Client: My target is the DNA repair protein RadC from Gammaproteobacteria, possibly just one domain of it: MDAPERLMPREKMLKSGIGSLTDVELLALFLRTGVPGKDVMALAHETLQRSGSLYGLLSADFAQFRGTGIGIAKYAQLKGIAELARRYYKARNDEGKRVVEPGNDA

The starting design is a 71-residue minibinder: SNERMQILIPRLIRKVERAVILIIELEENKNDPEKRERLKREATEAFAEYDEVGDQLDEVEAEEEREEAAQ

Predicted starting complex, target first:
């Protein structure tokens, strides 16, 4: 029984697109590493399950992550990622997406 | 200390922003094999840079924890 853990979220994203990732896989993509005794997928799963949702996770206070392997650096990047996602969707809707025509230019 | 984190955190955010933009461009260019290959290479590089900055942040945090434990 082999461990097919070589299928990391980045490889899945590159092969099948970002939309193919589960919330756990997406979180693992940004966490980068696990902690001793717990790989990044397990860390992402437990962190998401404890928070109840991506919204709950990104809204949590740092104190709620004590003992989970999420230190101040990972916490800060999670908060930054939430802001980047908001800004990206706004930019796509307001400027970049509006100027993109249906693909019929020759 | 905190100065190193204040430098590294914005850098980390910029690295992940680049990676996310490249991922979205991959989704928008499924029918252009040559551009897709370039975008995959660029996304892989962007994530490697994200990892490098993230590892630096983790090291700064670990150093601060060791210093506090030694006091």
């Amino acid at each position: 029984m082999d461990a097919p853990e070589r299928l990391m979220p980045r490889e899945k994203m590159l092969k099948s697109g970002i939309g193919s990732l589960t919330d756990v896989e997406l979180l693992a993509l940004f966490l980068r590493t696990g902690v001793p005794g717990k790989d990044v997928m397990a860390l992402a799963h437990e962190t998401l399950q404890r928070s109840g949702s991506l919204y709950g996770l990104l809204s949590a206070d740092f104190a709620q992550f004590r003992g989970t392997g999420i230190g101040i650096a990972k916490y800060a990047q999670l908060k930054g990622i939430a802001e980047l996602a908001r800004r990206y969707y706004k930019a796509r809707n307001d400027e970049g997406k509006r100027v993109v025509e249906p693909g019929n230019d020759a | 200390s905190n100065e190193r984190m204040q430098i590294l955190i914005p850098r980390l955010i910029r690295k992940v922003e680049r990676a996310v933009i490249l991922i979205i461009e991959l989704e928008e260019n499924k029918n252009d094999p040559e551009k897709r290959e370039r975008l995959k290479r660029e996304a892989t590089e962007a994530f490697a840079e994200y990892d490098e900055v993230g590892d630096q942040l983790d090291e700064v945090e670990a150093e601060e924890e060791r210093e506090e434990a030694a006091q």

How does it sit?

Consultant: It lays two helices against the target. The first runs hydrophobic side chains, including Leu12, Val16, Val20 and Ile23, along the target's Gln77, Phe30, Met13 and Ile18. The second sets Phe47 and Tyr50 near the target's Met13 and Phe30, then presents acidic residues to the target's Arg10, Arg32 and the backbone around Ile72. All structures here are generated by a model, and every effect on binding is computed from them rather than measured.

Client: With that design as the parent, what does Glu61→Arg in the second helix do?

Consultant: It is expected to reduce affinity. Glu61 hydrogen-bonds to the backbone of the target's Ile72 and Ala73, whereas arginine finds no lasting partner. Those residues begin a helix, where exposed backbone NH groups probably suit a negative side chain.

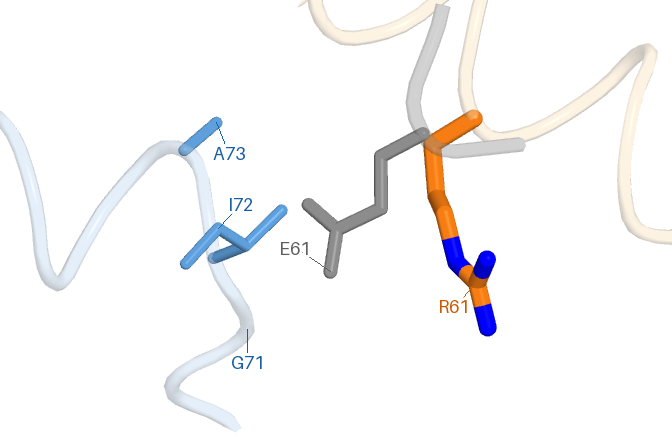
Glu61→Arg beside the target's Gly71, Ile72 and Ala73, with the old side chain gray, the new one orange and target residues blue. Here and below, any dashes link polar atoms that lie close in one sampled model; the description keeps to bonds found in a majority of the models.

Client: And Ile13→Leu, in the first helix?

Consultant: Predicted binding is about level with the parent's. Both side chains rest against the target's Gly80, which seems to accept either shape. The parent keeps isoleucine.

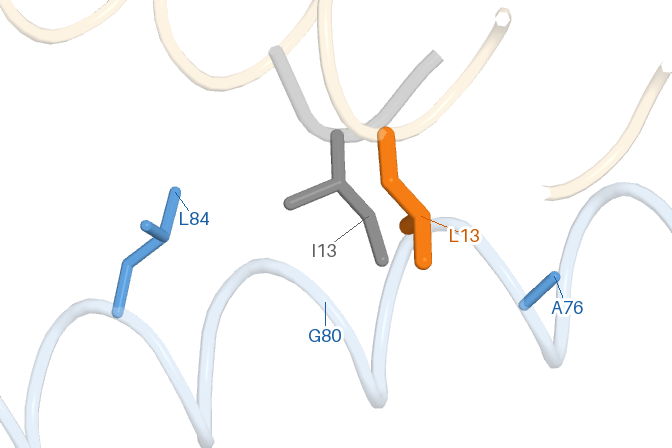
Ile13→Leu with the target's Ala76, Gly80 and Leu84.

Client: What about Phe47→Glu, in the second helix?

Consultant: That mutant is a far poorer predicted binder, so the parent stands. Phe47 lies against the target's Arg10, Met13 and Leu29. The mutant cannot be placed reliably, so its contacts are unknown, but putting a charge on a largely hydrophobic patch is a plausible cause.

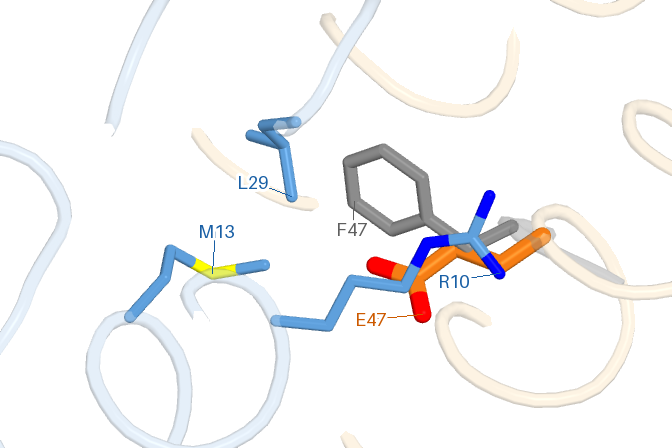
Phe47→Glu with the target's Arg10, Met13 and Leu29.

Client: How does Tyr50→Trp, one turn along, fare?

Consultant: The modelled interaction gets much stronger, and this mutant becomes the parent. Tyrosine touches the target's Phe30 and Arg32 and hydrogen-bonds to the Phe30 backbone. Tryptophan gives up that bond but still touches both residues, and it reaches the target's Gln77 with a new hydrogen bond. The larger ring probably fills this site more completely.

The surroundings shift too. The binder's Leu26 and Phe47 pick up the target's Met13 and Leu14 respectively, and its Asp51 pairs with Arg32, while its Ile9, Ile13 and Val16 lose contacts.

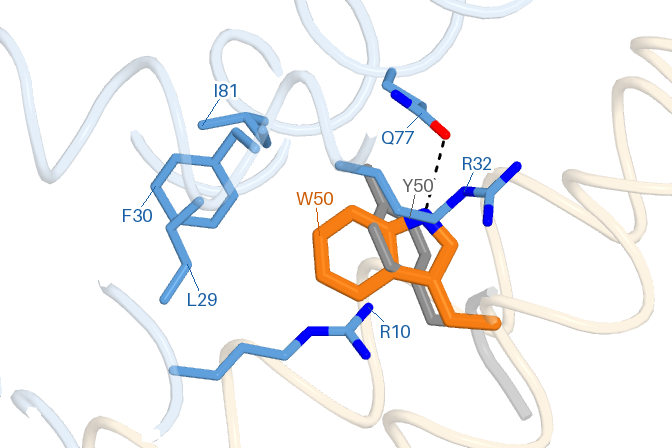
Tyr50→Trp amid the target's Leu29, Phe30, Arg32 and Gln77.

Client: On that parent, what does Arg11→Leu do?

Consultant: It leaves predicted affinity essentially unchanged. Neither side chain at this first-helix position consistently meets the target, which likely explains why losing the charge matters so little. Arginine stays.

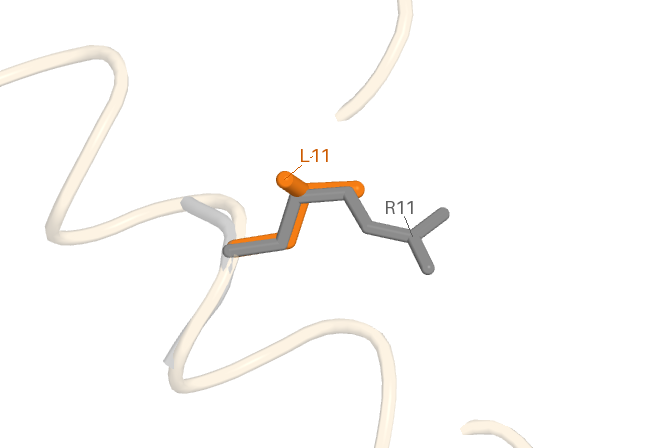
Arg11→Leu, with no target residue near enough to be drawn.

Client: And Glu17→Asp, on the same helix?

Consultant: There is no clear predicted gain or loss. The shorter acid still touches the target's Leu84, so the extra length seems unnecessary. Elsewhere the binder's Ile9 meets the target's Ile72, and the binder's Glu27 bonds to the target's Ile18 backbone, without evident benefit. The swap is not kept.

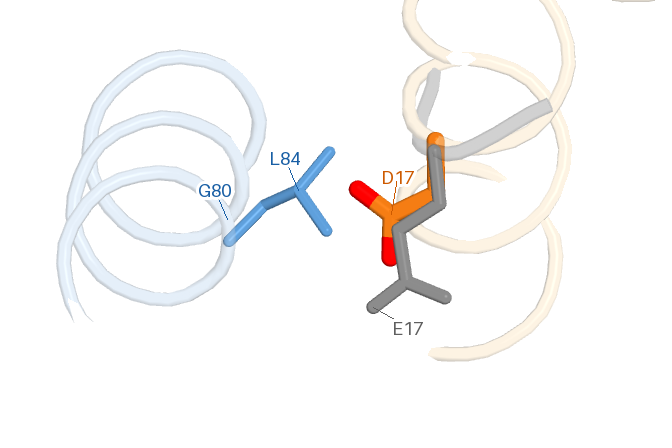
Glu17→Asp with the target's Gly80 and Leu84.

Client: What happens with Ala43→Leu, in the second helix?

Consultant: It ranks alongside the parent, which stays. Alanine only grazes the target's Leu14, while leucine settles against both Met13 and Leu14, and the binder's Lys40 gains a bond to the Leu14 backbone. However, the binder's Leu26 loses Met13 and its Phe47 loses Leu14, so leucine may simply be taking over its neighbours' work.

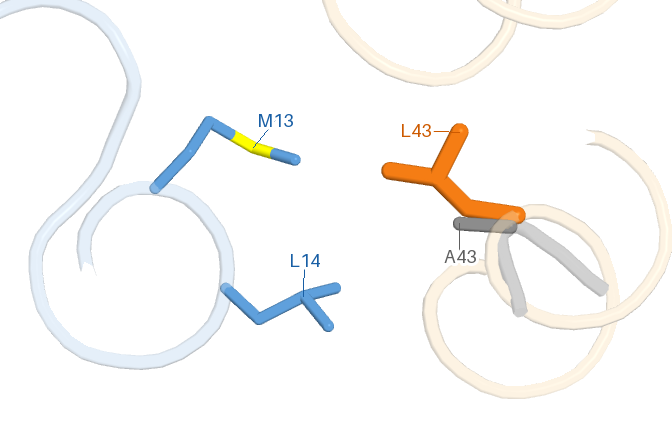
Ala43→Leu facing the target's Met13 and Leu14.

Client: And Ala43→Arg?

Consultant: That is a large predicted loss, and alanine stays. Arginine touches the target's Leu14, but the binder's Leu26 loses Met13, and both its Lys40 and Phe47 lose Leu14. Since leucine is tolerated, the likely trouble is a long, charged side chain that displaces hydrophobic contacts without adequately replacing them.

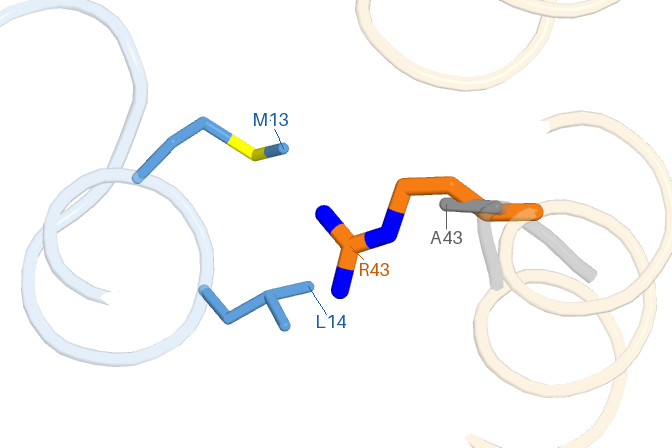
Ala43→Arg facing the target's Met13 and Leu14.

Client: What about Leu26→Ala, in the first helix?

Consultant: The modelled interaction gets weaker, so leucine is retained. It reaches the target's Met13, and alanine is too short to do so. The binder's Glu27 gains a bond to the target's Ile18 backbone, but that apparently doesn't make up for the lost hydrophobic cover.

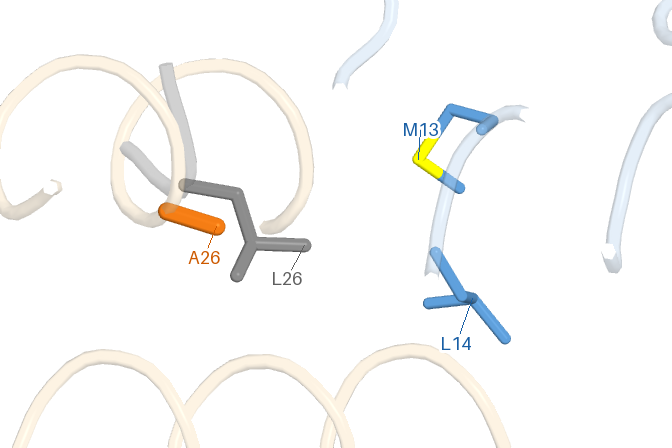
Leu26→Ala near the target's Met13 and Leu14.

Client: How does Lys40→Arg, in the second helix, compare?

Consultant: Expected affinity hardly moves, and lysine stays. Both long side chains lie against the target's Leu14, and arginine adds a hydrogen bond to its backbone. Such a bond may be worth little if water can serve the same role.

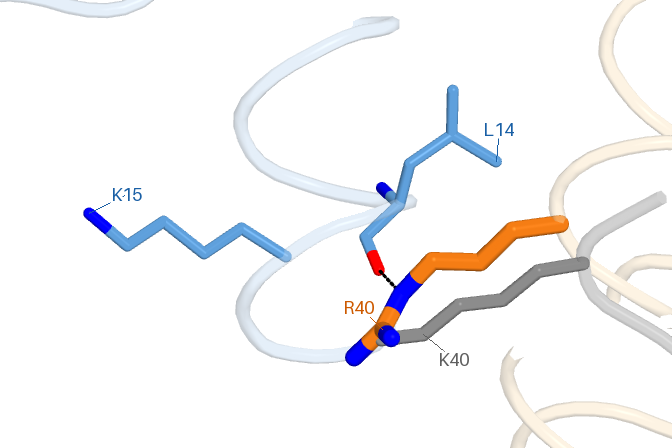
Lys40→Arg beside the target's Leu14 and Lys15.

Client: What does Glu61→Asp do?

Consultant: It is a comparable predicted binder, so the parent keeps glutamate. In this parent, Glu61 bonds to the backbone of the target's Ile72; aspartate bonds to the backbone of Ile72, Ala73 and Lys74. Taken with the arginine mutant, this suggests that having an acid at the start of that helix matters more than its length.

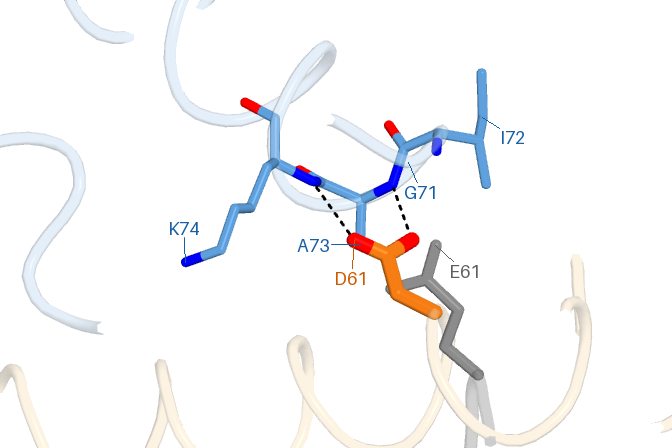
Glu61→Asp with the target's Gly71, Ile72, Ala73 and Lys74.

Client: And Phe47→Glu, now with Trp50 in place?

Consultant: It ranks far worse than the parent and is dropped. Phenylalanine covers the target's Arg10, Met13 and Leu14. Glutamate forms a salt bridge with Arg10 but leaves the other two, and the binder's Leu26 also loses Met13. One charge pair seems a poor substitute for that hydrophobic packing.

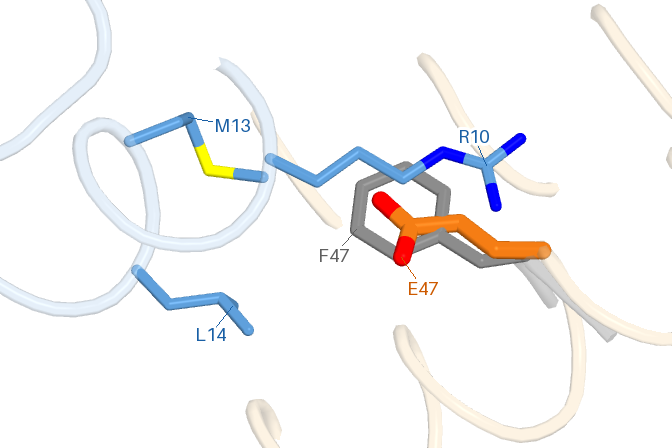
Phe47→Glu with the target's Arg10, Met13 and Leu14.

Client: What about Leu12→Tyr, in the first helix?

Consultant: This swap is expected to reduce affinity, so it isn't carried forward. Leucine fits against the target's Ala73 and Gln77. Tyrosine loses Ala73 and hydrogen-bonds to Gln77, while the binder's Trp50 loses its own bond to that glutamine. The two rings may be competing for one partner.

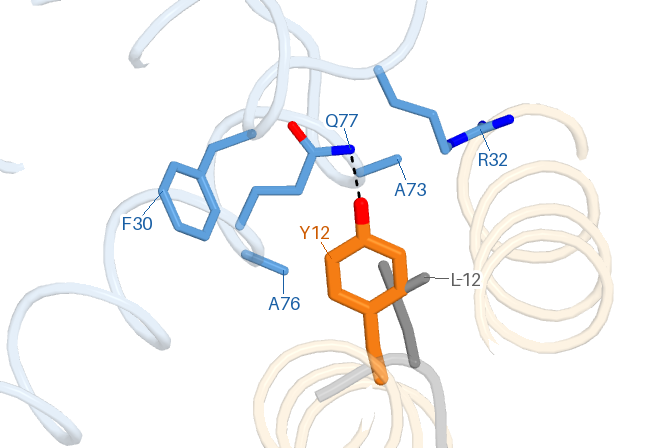
Leu12→Tyr near the target's Ala73, Ala76 and Gln77.

Client: How does Asp58→Glu, in the second helix, fare?

Consultant: It is expected to enhance affinity, and the mutant becomes the parent. Aspartate forms a salt bridge with the target's Arg32. Glutamate keeps that, adds one with Lys74, hydrogen-bonds to Thr33 and touches Ala73. The extra methylene probably lets the same charge reach both basic residues. The binder's Ile9, Ile13 and Trp50 also gain hydrophobic contacts, which may contribute.

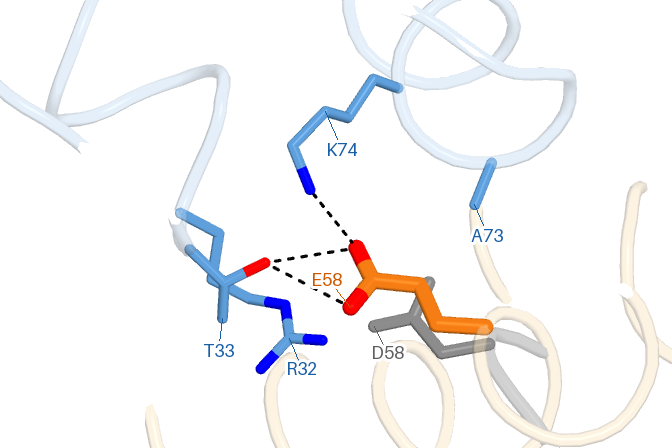
Asp58→Glu among the target's Arg32, Thr33, Ala73 and Lys74.

Client: From there, what does Asp55→Leu do?

Consultant: It gives a poorer predicted binder, so aspartate stays. Asp55 forms a salt bridge with the target's Arg32, which leucine merely brushes, and the binder's Ile9, Ile13 and Val16 lose contacts too. The charge here appears useful even though two other binder acids pair with that arginine.

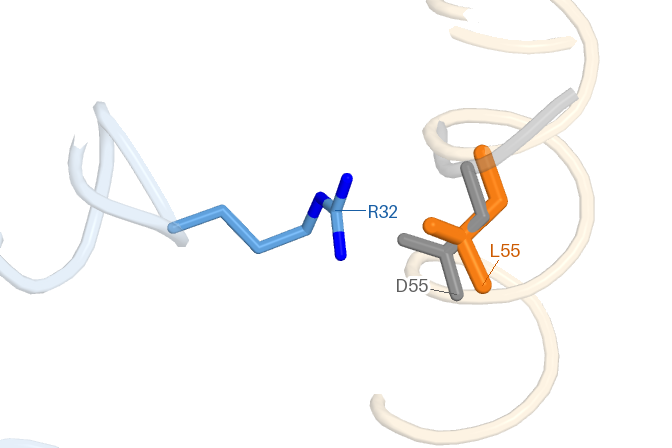
Asp55→Leu beside the target's Arg32.

Client: And Arg36→Tyr, early in the second helix?

Consultant: The modelled interaction is about as strong as before, and the swap is not adopted. Arginine only skims the target's Leu14, whereas tyrosine hydrogen-bonds to its backbone. Meanwhile the binder's Trp50 loses touch with Leu29. As at position 40, a bond to Leu14 brings no clear advantage.

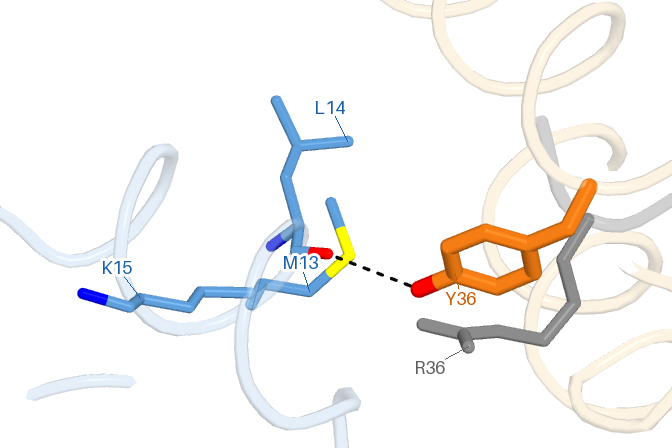
Arg36→Tyr near the target's Met13, Leu14 and Lys15.

Client: What about Glu27→Gln, at the end of the first helix?

Consultant: Predicted affinity stays much the same, and glutamate is retained. It rests against the target's Ile18, while glutamine makes only glancing contact with Gly17, Ile18 and Gly19. Neither the charge nor the closer contact seems essential here.

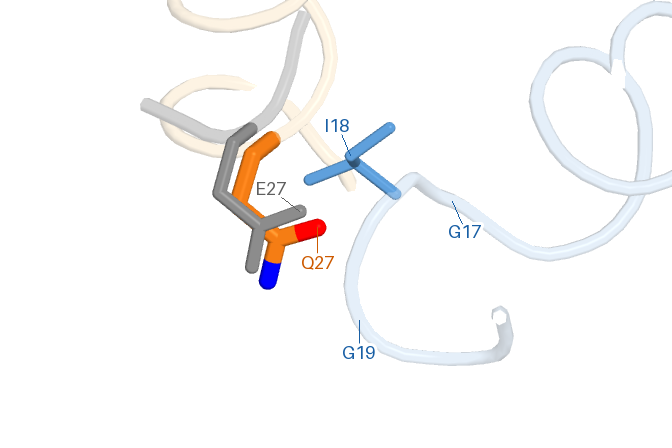
Glu27→Gln with the target's Gly17, Ile18 and Gly19.

Client: Which design comes out best overall?

Consultant: The one carrying Tyr50→Trp and Asp58→Glu. It is a far better predicted binder than the start, and its interface is modelled with confidence, though whether it really binds is unknown. Its sequence is: SNERMQILIPRLIRKVERAVILIIELEENKNDPEKRERLKREATEAFAEWDEVGDQLEEVEAEEEREEAAQ

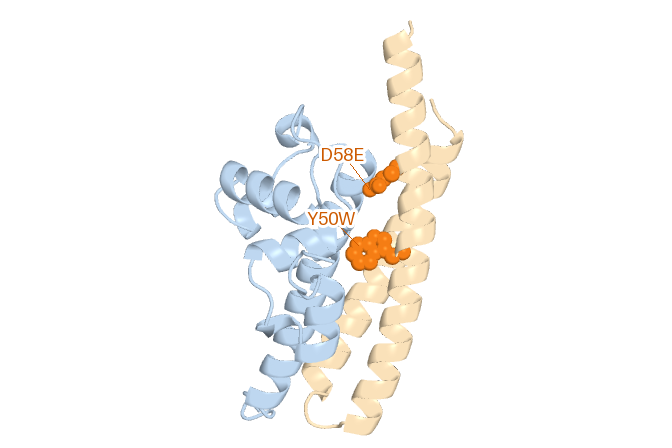
The whole final complex, with the target pale blue, the binder pale orange and the side chains that differ from the start as orange spheres.

Client: So what does this target want from a binder?

Consultant: The predictions favor a hydrophobic centre with acids alongside it. At the centre, they favor the binder's Trp50 against the target's Leu29, Phe30, Arg32 and Gln77, Phe47 and Leu26 over the target's Met13, and leucine rather than tyrosine at binder position 12.

Alongside, they favor Asp55 paired with the target's Arg32, a glutamate at 58 long enough to reach Lys74 as well, and either acid at 61 for the backbone around the target's Ile72. The binder's Asp51 also pairs with Arg10 and Arg32, though no swap tests it. Binder positions 11, 13, 17, 27, 36 and 40 tolerate the swaps tried, and 43 accepts alanine or leucine.

The predictions argue against glutamate at 47, arginine at 43 or 61, trimming Leu26 to alanine, and replacing Asp55 with leucine. They also caution against valuing a new hydrogen bond or salt bridge without asking what it displaces.